Reshaping a helical minibinder for a bacterial stress protein

The starting design is a 67-residue minibinder that lays two helices against a largely helical target, a metalloregulation DNA-binding stress protein from Bacillales.

Target sequence, possibly one domain of the protein: MNLENVLNQQIADFNVLYTKLHRFHWYVKGPQFFTLHEKFEEFYNETADYIDEYAERLLAIGGSPIATMKQFLQAATLSEDGNEQTSKRVKKW

Starting binder sequence: DDDDDDDESKSKKGEVKELKRELVNLLKKIKKALMEIIKLAKEAGQDGIARVVEEILDVLFKNEEEI

The binder's first helix runs from target Arg57 past Tyr54 and Tyr50 to Phe43 and Phe40. In the connecting loop, binder Gln46 hydrogen-bonds to the target backbone, and the second helix returns across target Trp93, Phe24 and Leu78. All structures and binding outcomes here are computed predictions, with nothing measured in an assay.

Each variant adds two binder mutations to the best design so far, the incumbent, and they are carried forward only if it improves on that design. Target residues are always marked as such.

Leu19 rests on target Arg57, and Leu26 on target Tyr50, Glu53 and Tyr54. Is there any binding benefit from Leu19Val with Leu26Asp?

Prediction: None, and the pair is a large liability. Val19 adds contacts with target Leu3 and Leu7, while Asp26 stays by the tyrosines but brings its negative charge close to target Glu53. Repulsion and poorer hydrophobic cover for the rings probably contribute.

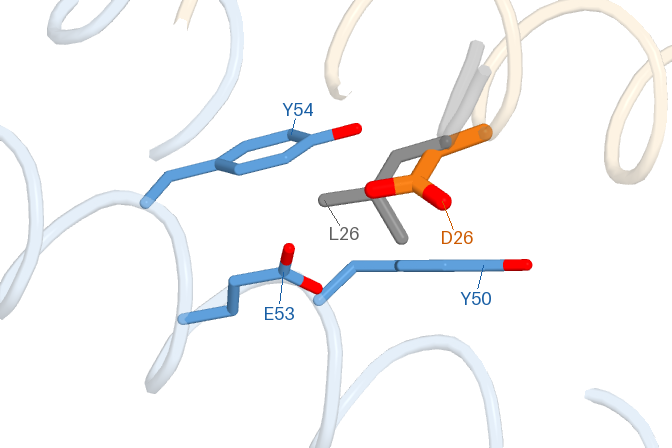
Leu26Asp beside target Tyr50, Glu53 and Tyr54, with the old side chain gray, the new one orange and target residues blue. Here and below, any dashes link polar atoms that lie close in one sampled model; the text goes by what most predictions agree on, which may be fewer bonds.

Ile49, in the second helix, lies against target Trp93, and Leu19 still meets target Arg57. What verdict describes the binding consequence of Leu19Val with Ile49Leu?

Prediction: Improvement. This variant becomes the incumbent. Both positions keep their partners, while Val19 also reaches target Ile61 and Leu49 reaches target Phe40. Either could improve the hydrophobic fit. Finding Val19 in a favored variant also points to Asp26 as the earlier problem.

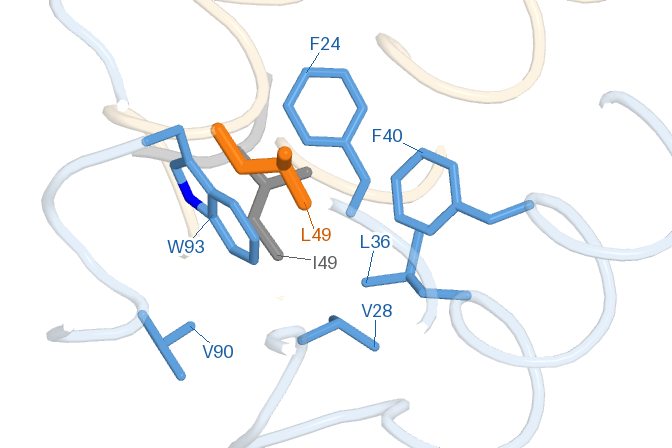
Ile49Leu among target Phe24, Leu36, Phe40 and Trp93.

In the first helix, Ile37 sits against target Phe40 and Phe43, while Glu43 has no steady partner. Can you tell whether Ile37Phe with Glu43Arg improves or worsens binding?

Prediction: It worsens it greatly. Phe37 keeps both aromatic neighbors and adds target Lys39, which binder Leu40 no longer touches. Arg43 finds no partner. The ring may be too bulky here, although the charge reversal could also matter.

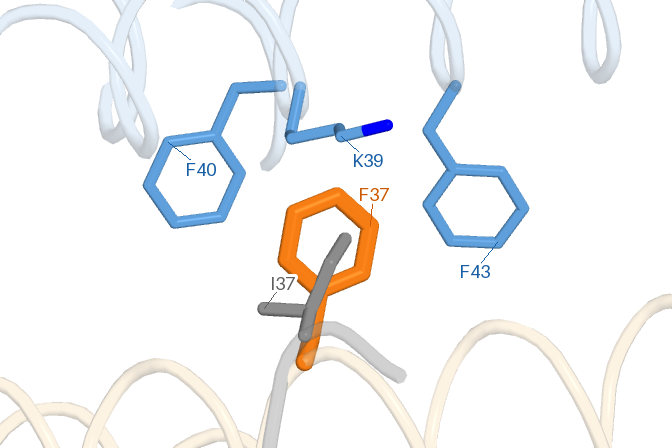
Ile37Phe with target Lys39, Phe40 and Phe43.

Leu40 touches target Thr35 and Lys39, and on the other helix Leu60 touches target Asp13 and Leu78. Does the variant with Leu40Trp and Leu60Arg bind less or more avidly than the incumbent?

Prediction: Far less avidly. No reliable bound arrangement emerges, so there are no new contacts to interpret. A large ring and a charged group may fit poorly where leucines sat.

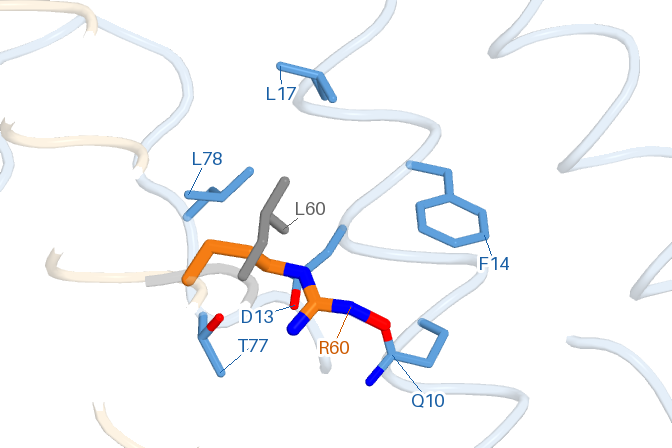
Leu60Arg with target Asp13, Phe14, Leu17 and Leu78.

Glu36 forms a salt bridge with target Lys39, and nearby Ala41 only grazes target Leu36. Does binding gain anything from Glu36Pro with Ala41Val?

Prediction: No, the pair is a liability. Val41 now rests on target Leu36, but the salt bridge disappears, binder Leu40 shifts its contacts, and Gln46 loses its hydrogen bond to target Pro31. Proline, which cannot donate a backbone hydrogen bond, may distort the first helix.

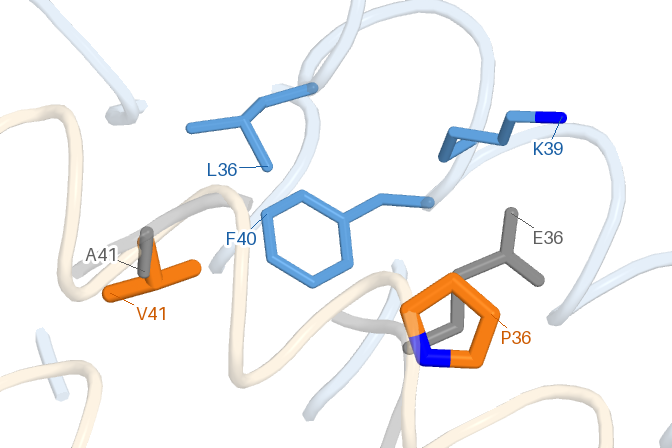
Ala41Val and Glu36Pro near target Leu36, Lys39 and Phe40.

Glu22 pairs with target Arg57, and Ile37 covers target Phe40 and Phe43. What follows for binding from Glu22Arg with Ile37Gln?

Prediction: Decline. The binder sits differently. Arg22 forms a salt bridge with target Glu53 and lies along target Tyr50 and Tyr54, while Gln37 moves to target Thr35 and Leu36. The new charge pair apparently cannot make up for the original bridge and hydrophobic packing.

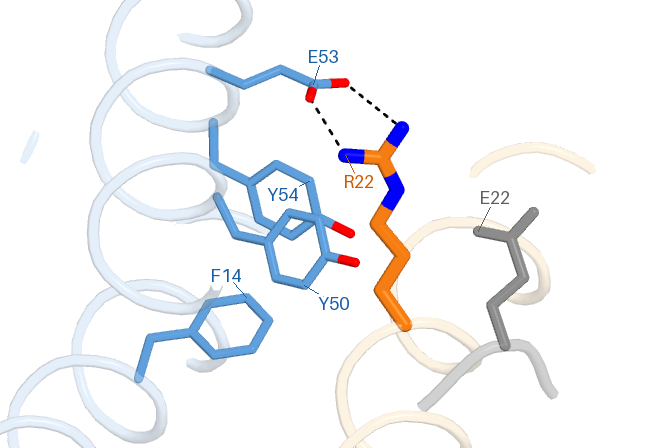
Glu22Arg near target Tyr50, Glu53 and Tyr54, with the old binder laid onto the new pose.

In the loop, Gln46 hydrogen-bonds to the backbone of target Lys29 and Pro31, far from the bridge between Glu22 and target Arg57. Would you say Glu22Thr with Gln46Val improves or worsens binding?

Prediction: Neither, as it looks neutral. Thr22 only brushes the target, and Val46 exchanges the hydrogen bonds for contact with target Trp93. Either the new packing compensates or those polar interactions contribute little.

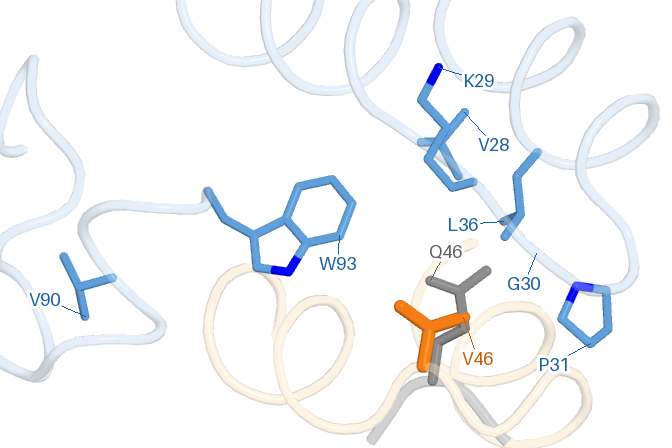
Gln46Val with target Lys29, Pro31 and Trp93.

Leu26 lies across target Tyr50, Glu53 and Tyr54, and Leu60 against target Asp13 and Leu78. With Leu26Arg and Leu60Met, does the binder hold on less or more avidly?

Prediction: Less avidly. Arg26 keeps the tyrosines and pairs with target Glu53, while Met60 meets target Phe14, Leu17 and Leu78. Binder Lys29 loses target Tyr50. The contacts do not clearly explain the result, though partly burying a charge may cost more than a salt bridge returns.

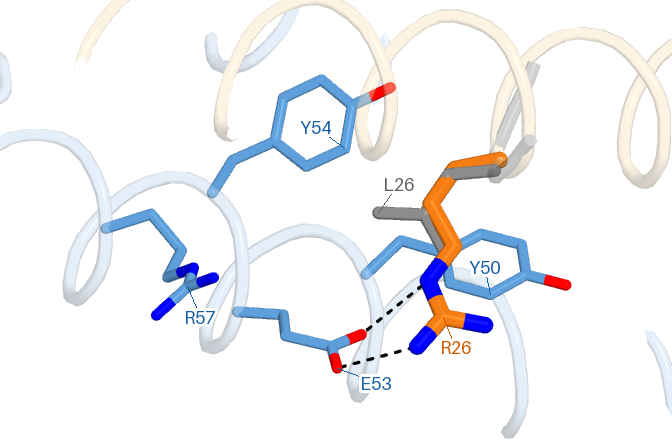
Leu26Arg with target Tyr50, Glu53, Tyr54 and Arg57.

On the second helix, Val53 hardly reaches target Phe24, while Val59 rests on target Thr77 and Leu78. Is any binding benefit on offer from Val53Thr with Val59Ala?

Prediction: None, and the penalty is large. Thr53 stays marginal, and Ala59 nearly loses both partners. Reduced packing is a plausible cause, and threonine's hydroxyl might also unsettle the binder's own fold.

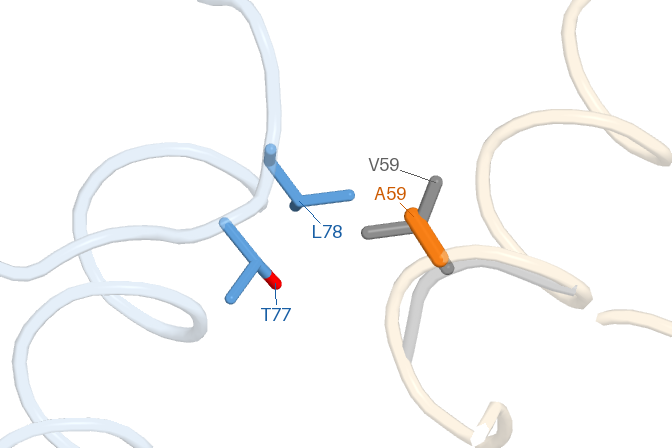
Val59Ala beside target Thr77 and Leu78.

Ala44 ends the first helix against target Pro31 and Gln32, and Val53 skims target Phe24. Which word sums up the binding effect of Ala44Ile with Val53Ala?

Prediction: Decline, and a steep one. Ile44 keeps the same partners, Ala53 has no steady contact, and some packing is gained elsewhere, so the contacts explain little. This second loss involving Val53 suggests that it supports the fold, though crowding at position 44 is also possible.

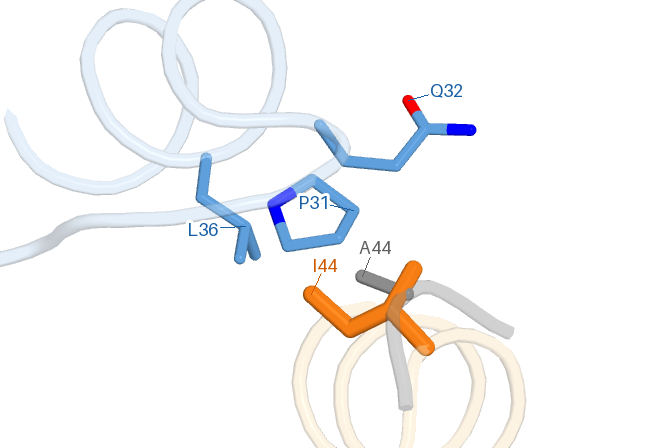
Ala44Ile with target Pro31, Gln32 and Leu36.

Leu40 meets target Thr35 and Lys39, while Glu43 makes no lasting contact. Can you tell whether Leu40Val with Glu43Tyr helps or harms binding?

Prediction: Neither, with binding about the same. Val40 keeps both partners and adds target Leu36, and Tyr43 reaches target Gln32. Binder Leu23 loses a backbone hydrogen bond to target Tyr54. Small gains and losses may cancel.

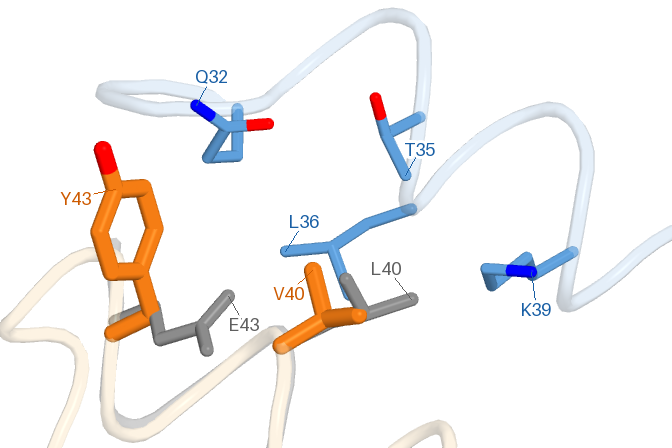
Leu40Val and Glu43Tyr with target Gln32, Thr35, Leu36 and Lys39.

Leu49 spans target Phe40 and Trp93, and Val59 touches target Thr77 and Leu78. Does Leu49Ile with Val59Thr bind less or more avidly than the incumbent?

Prediction: About equally avidly. Ile49 gives up target Phe40, which suggests that contact is dispensable. Thr59 retains both partners, probably because it preserves the branched shape of valine that alanine lacks.

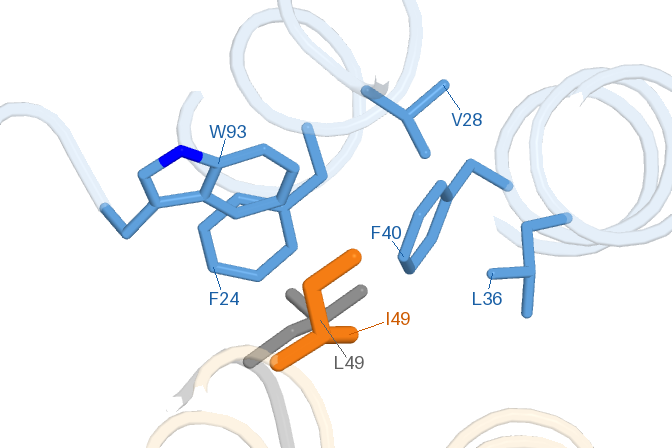
Leu49Ile among target Phe24, Leu36, Phe40 and Trp93.

Ile37 presses on target Phe40 and Phe43, and Ile56, on the second helix, on target Lys20, Phe24 and Leu78. Is there any binding benefit from Ile37Val with Ile56Val?

Prediction: None. The pair is a severe liability, and the binder can no longer be placed with confidence. Each mutation removes just one carbon, but doing so on both helices may loosen the center of the interface.

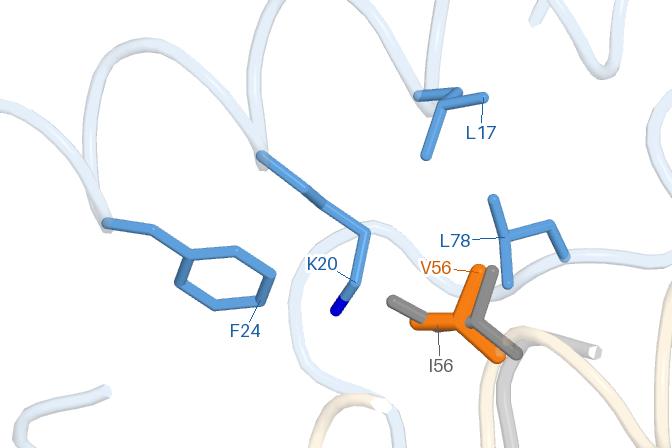
Ile56Val with target Leu17, Lys20, Phe24 and Leu78.

Ala44 sits against target Pro31 and Gln32, two turns beyond Ile37 and its partners, target Phe40 and Phe43. What verdict fits the binding consequence of Ile37Val with Ala44Gly?

Prediction: Decline. Val37 keeps target Phe40 but loses target Phe43, and Gly44 scarcely reaches its neighbors. Both smaller residues seem to sacrifice useful packing, and glycine may also fray the helix.

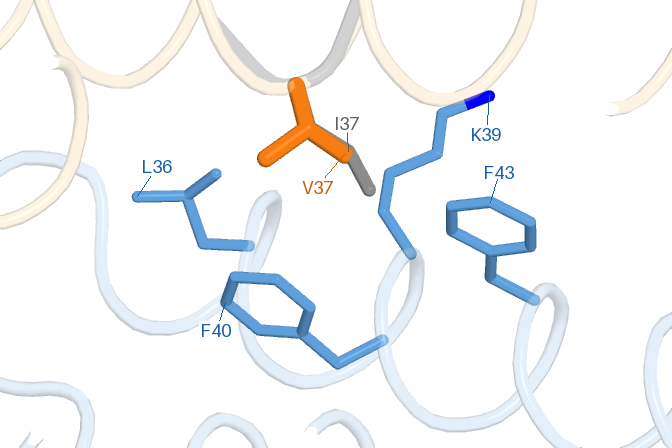
Ile37Val with target Leu36, Lys39, Phe40 and Phe43.

Early in the first helix, Glu15 grazes target Ala60 and Ile61, while Leu26 covers target Tyr50, Glu53 and Tyr54. Do you expect Glu15Leu with Leu26Ile to improve or worsen binding?

Prediction: It improves it, and both mutations join the incumbent. Leu15 settles on target Ile61, and Ile26 keeps all three partners. Extended hydrophobic coverage is a likely reason, although neither mutation is tested alone.

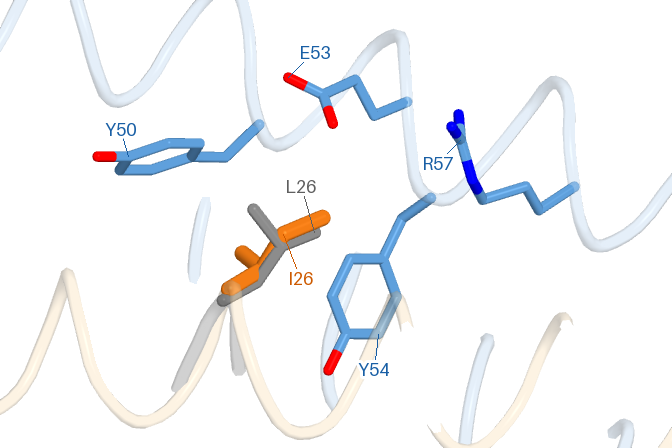
Leu26Ile with target Tyr50, Glu53, Tyr54 and Arg57.

In this incumbent's second helix, Gly48 lightly touches target Val90 and Trp93, and Glu55 just reaches target Gln85. Does Gly48Met with Glu55Tyr make it bind less or more avidly?

Prediction: About equally avidly. Met48 only brushes target Trp93, and Tyr55 finds no steady partner. The extra bulk seems to add little because it does not settle against the target.

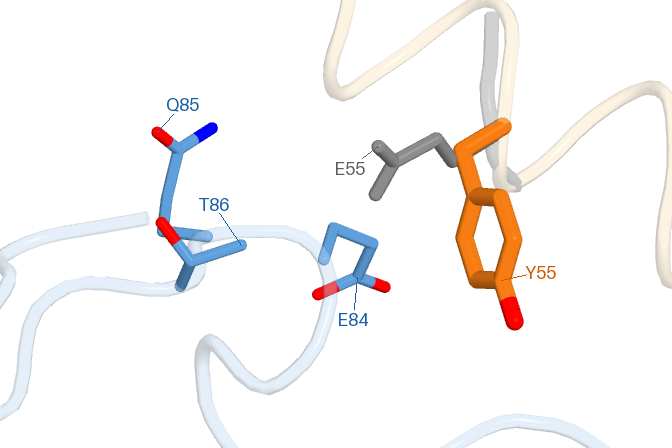
Glu55Tyr near target Glu84, Gln85 and Thr86.

Binder Lys20 leans on target Leu3, and Gln46 hydrogen-bonds to the backbone of target Lys29 and Pro31. Does any binding benefit come from Lys20Asp with Gln46His?

Prediction: No benefit, no harm. His46 preserves the hydrogen bonds and touches target Gly30. Asp20 has no steady contact, and binder Val16 and Val19 lose target Ile61, but packing gained elsewhere may offset this.

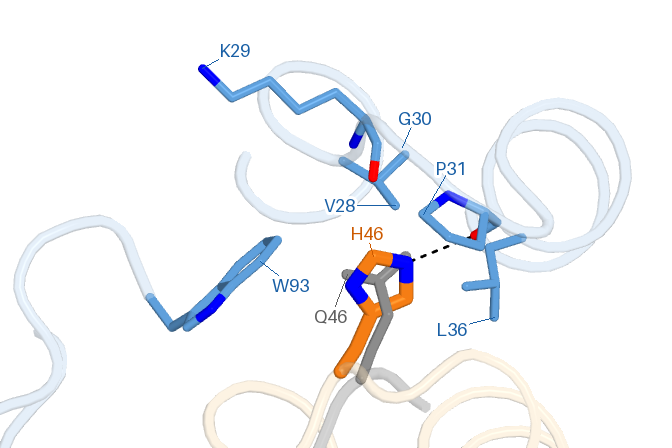
Gln46His with target Lys29, Gly30 and Pro31.

Leu23 sits among target Leu7, Tyr54 and Arg57, while Ile67, at the binder's tail, has no regular partner. What is the binding consequence of Leu23Ala with Ile67Leu?

Prediction: Improvement. Both mutations are kept. Ala23 touches target Tyr54 and makes a backbone hydrogen bond to it, while Leu67 finds target Val6. Binder Leu15 gains target Ala60, Ile26 gains target Phe14, and Glu18 forms a salt bridge with target Arg57. The smaller residue may let the helix seat more closely, though the tail contact could matter as much.

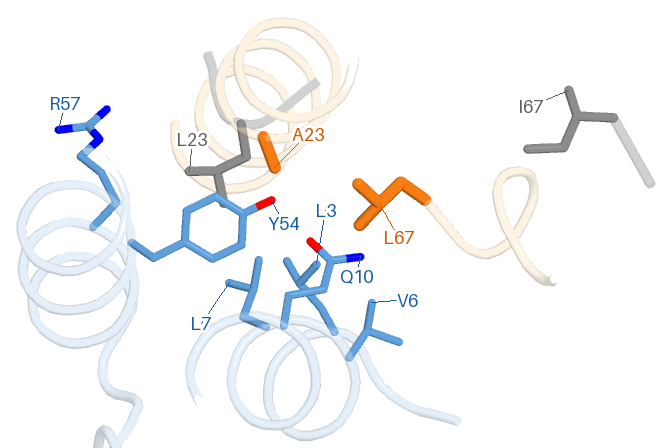
Leu23Ala and Ile67Leu with target Val6, Leu7, Tyr54 and Arg57.

The best design overall carries Glu15Leu, Leu19Val, Leu23Ala, Leu26Ile, Ile49Leu and Ile67Leu. It is predicted to bind far better than the starting design, and its interface is modelled with confidence.

Final binder sequence: DDDDDDDESKSKKGLVKEVKREAVNILKKIKKALMEIIKLAKEAGQDGLARVVEEILDVLFKNEEEL

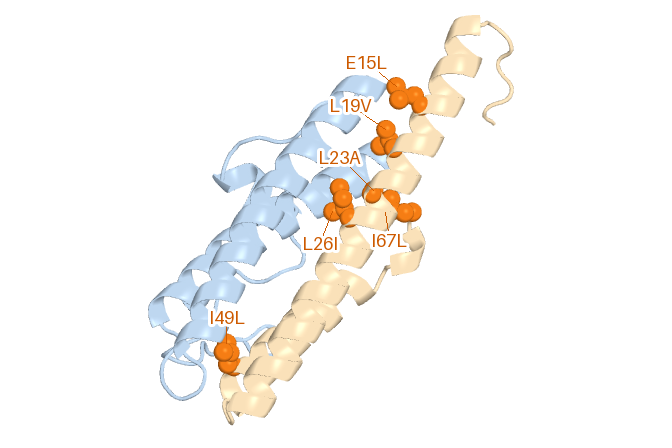
The whole final complex, with the target pale blue, the binder pale orange and side chains that differ from the start as orange spheres.

Against this target, the predictions favor a long strip of well-fitted aliphatic side chains, although paired mutations make each position's role an inference. On the first helix, that means Leu15 and Val19 by target Ile61, a small Ala23 by target Tyr54, an uncharged Ile26 over the target's tyrosines, and Ile37 on target Phe40 and Phe43. Alanine suits position 44, and Glu18, Glu22 and Glu36 complement target Arg57 and Lys39.

On the second helix, they favor leucine or isoleucine at 49 against target Trp93, Val53 left in place, and Ile56 and Leu60 around target Leu78, with valine or threonine at 59. Binder positions 46, 48 and 55 look more tolerant. The predictions argue against charges at 26 or 60, proline within the first helix, a larger, smaller or polar replacement for Ile37, and trimming the side chains that cover target Leu78.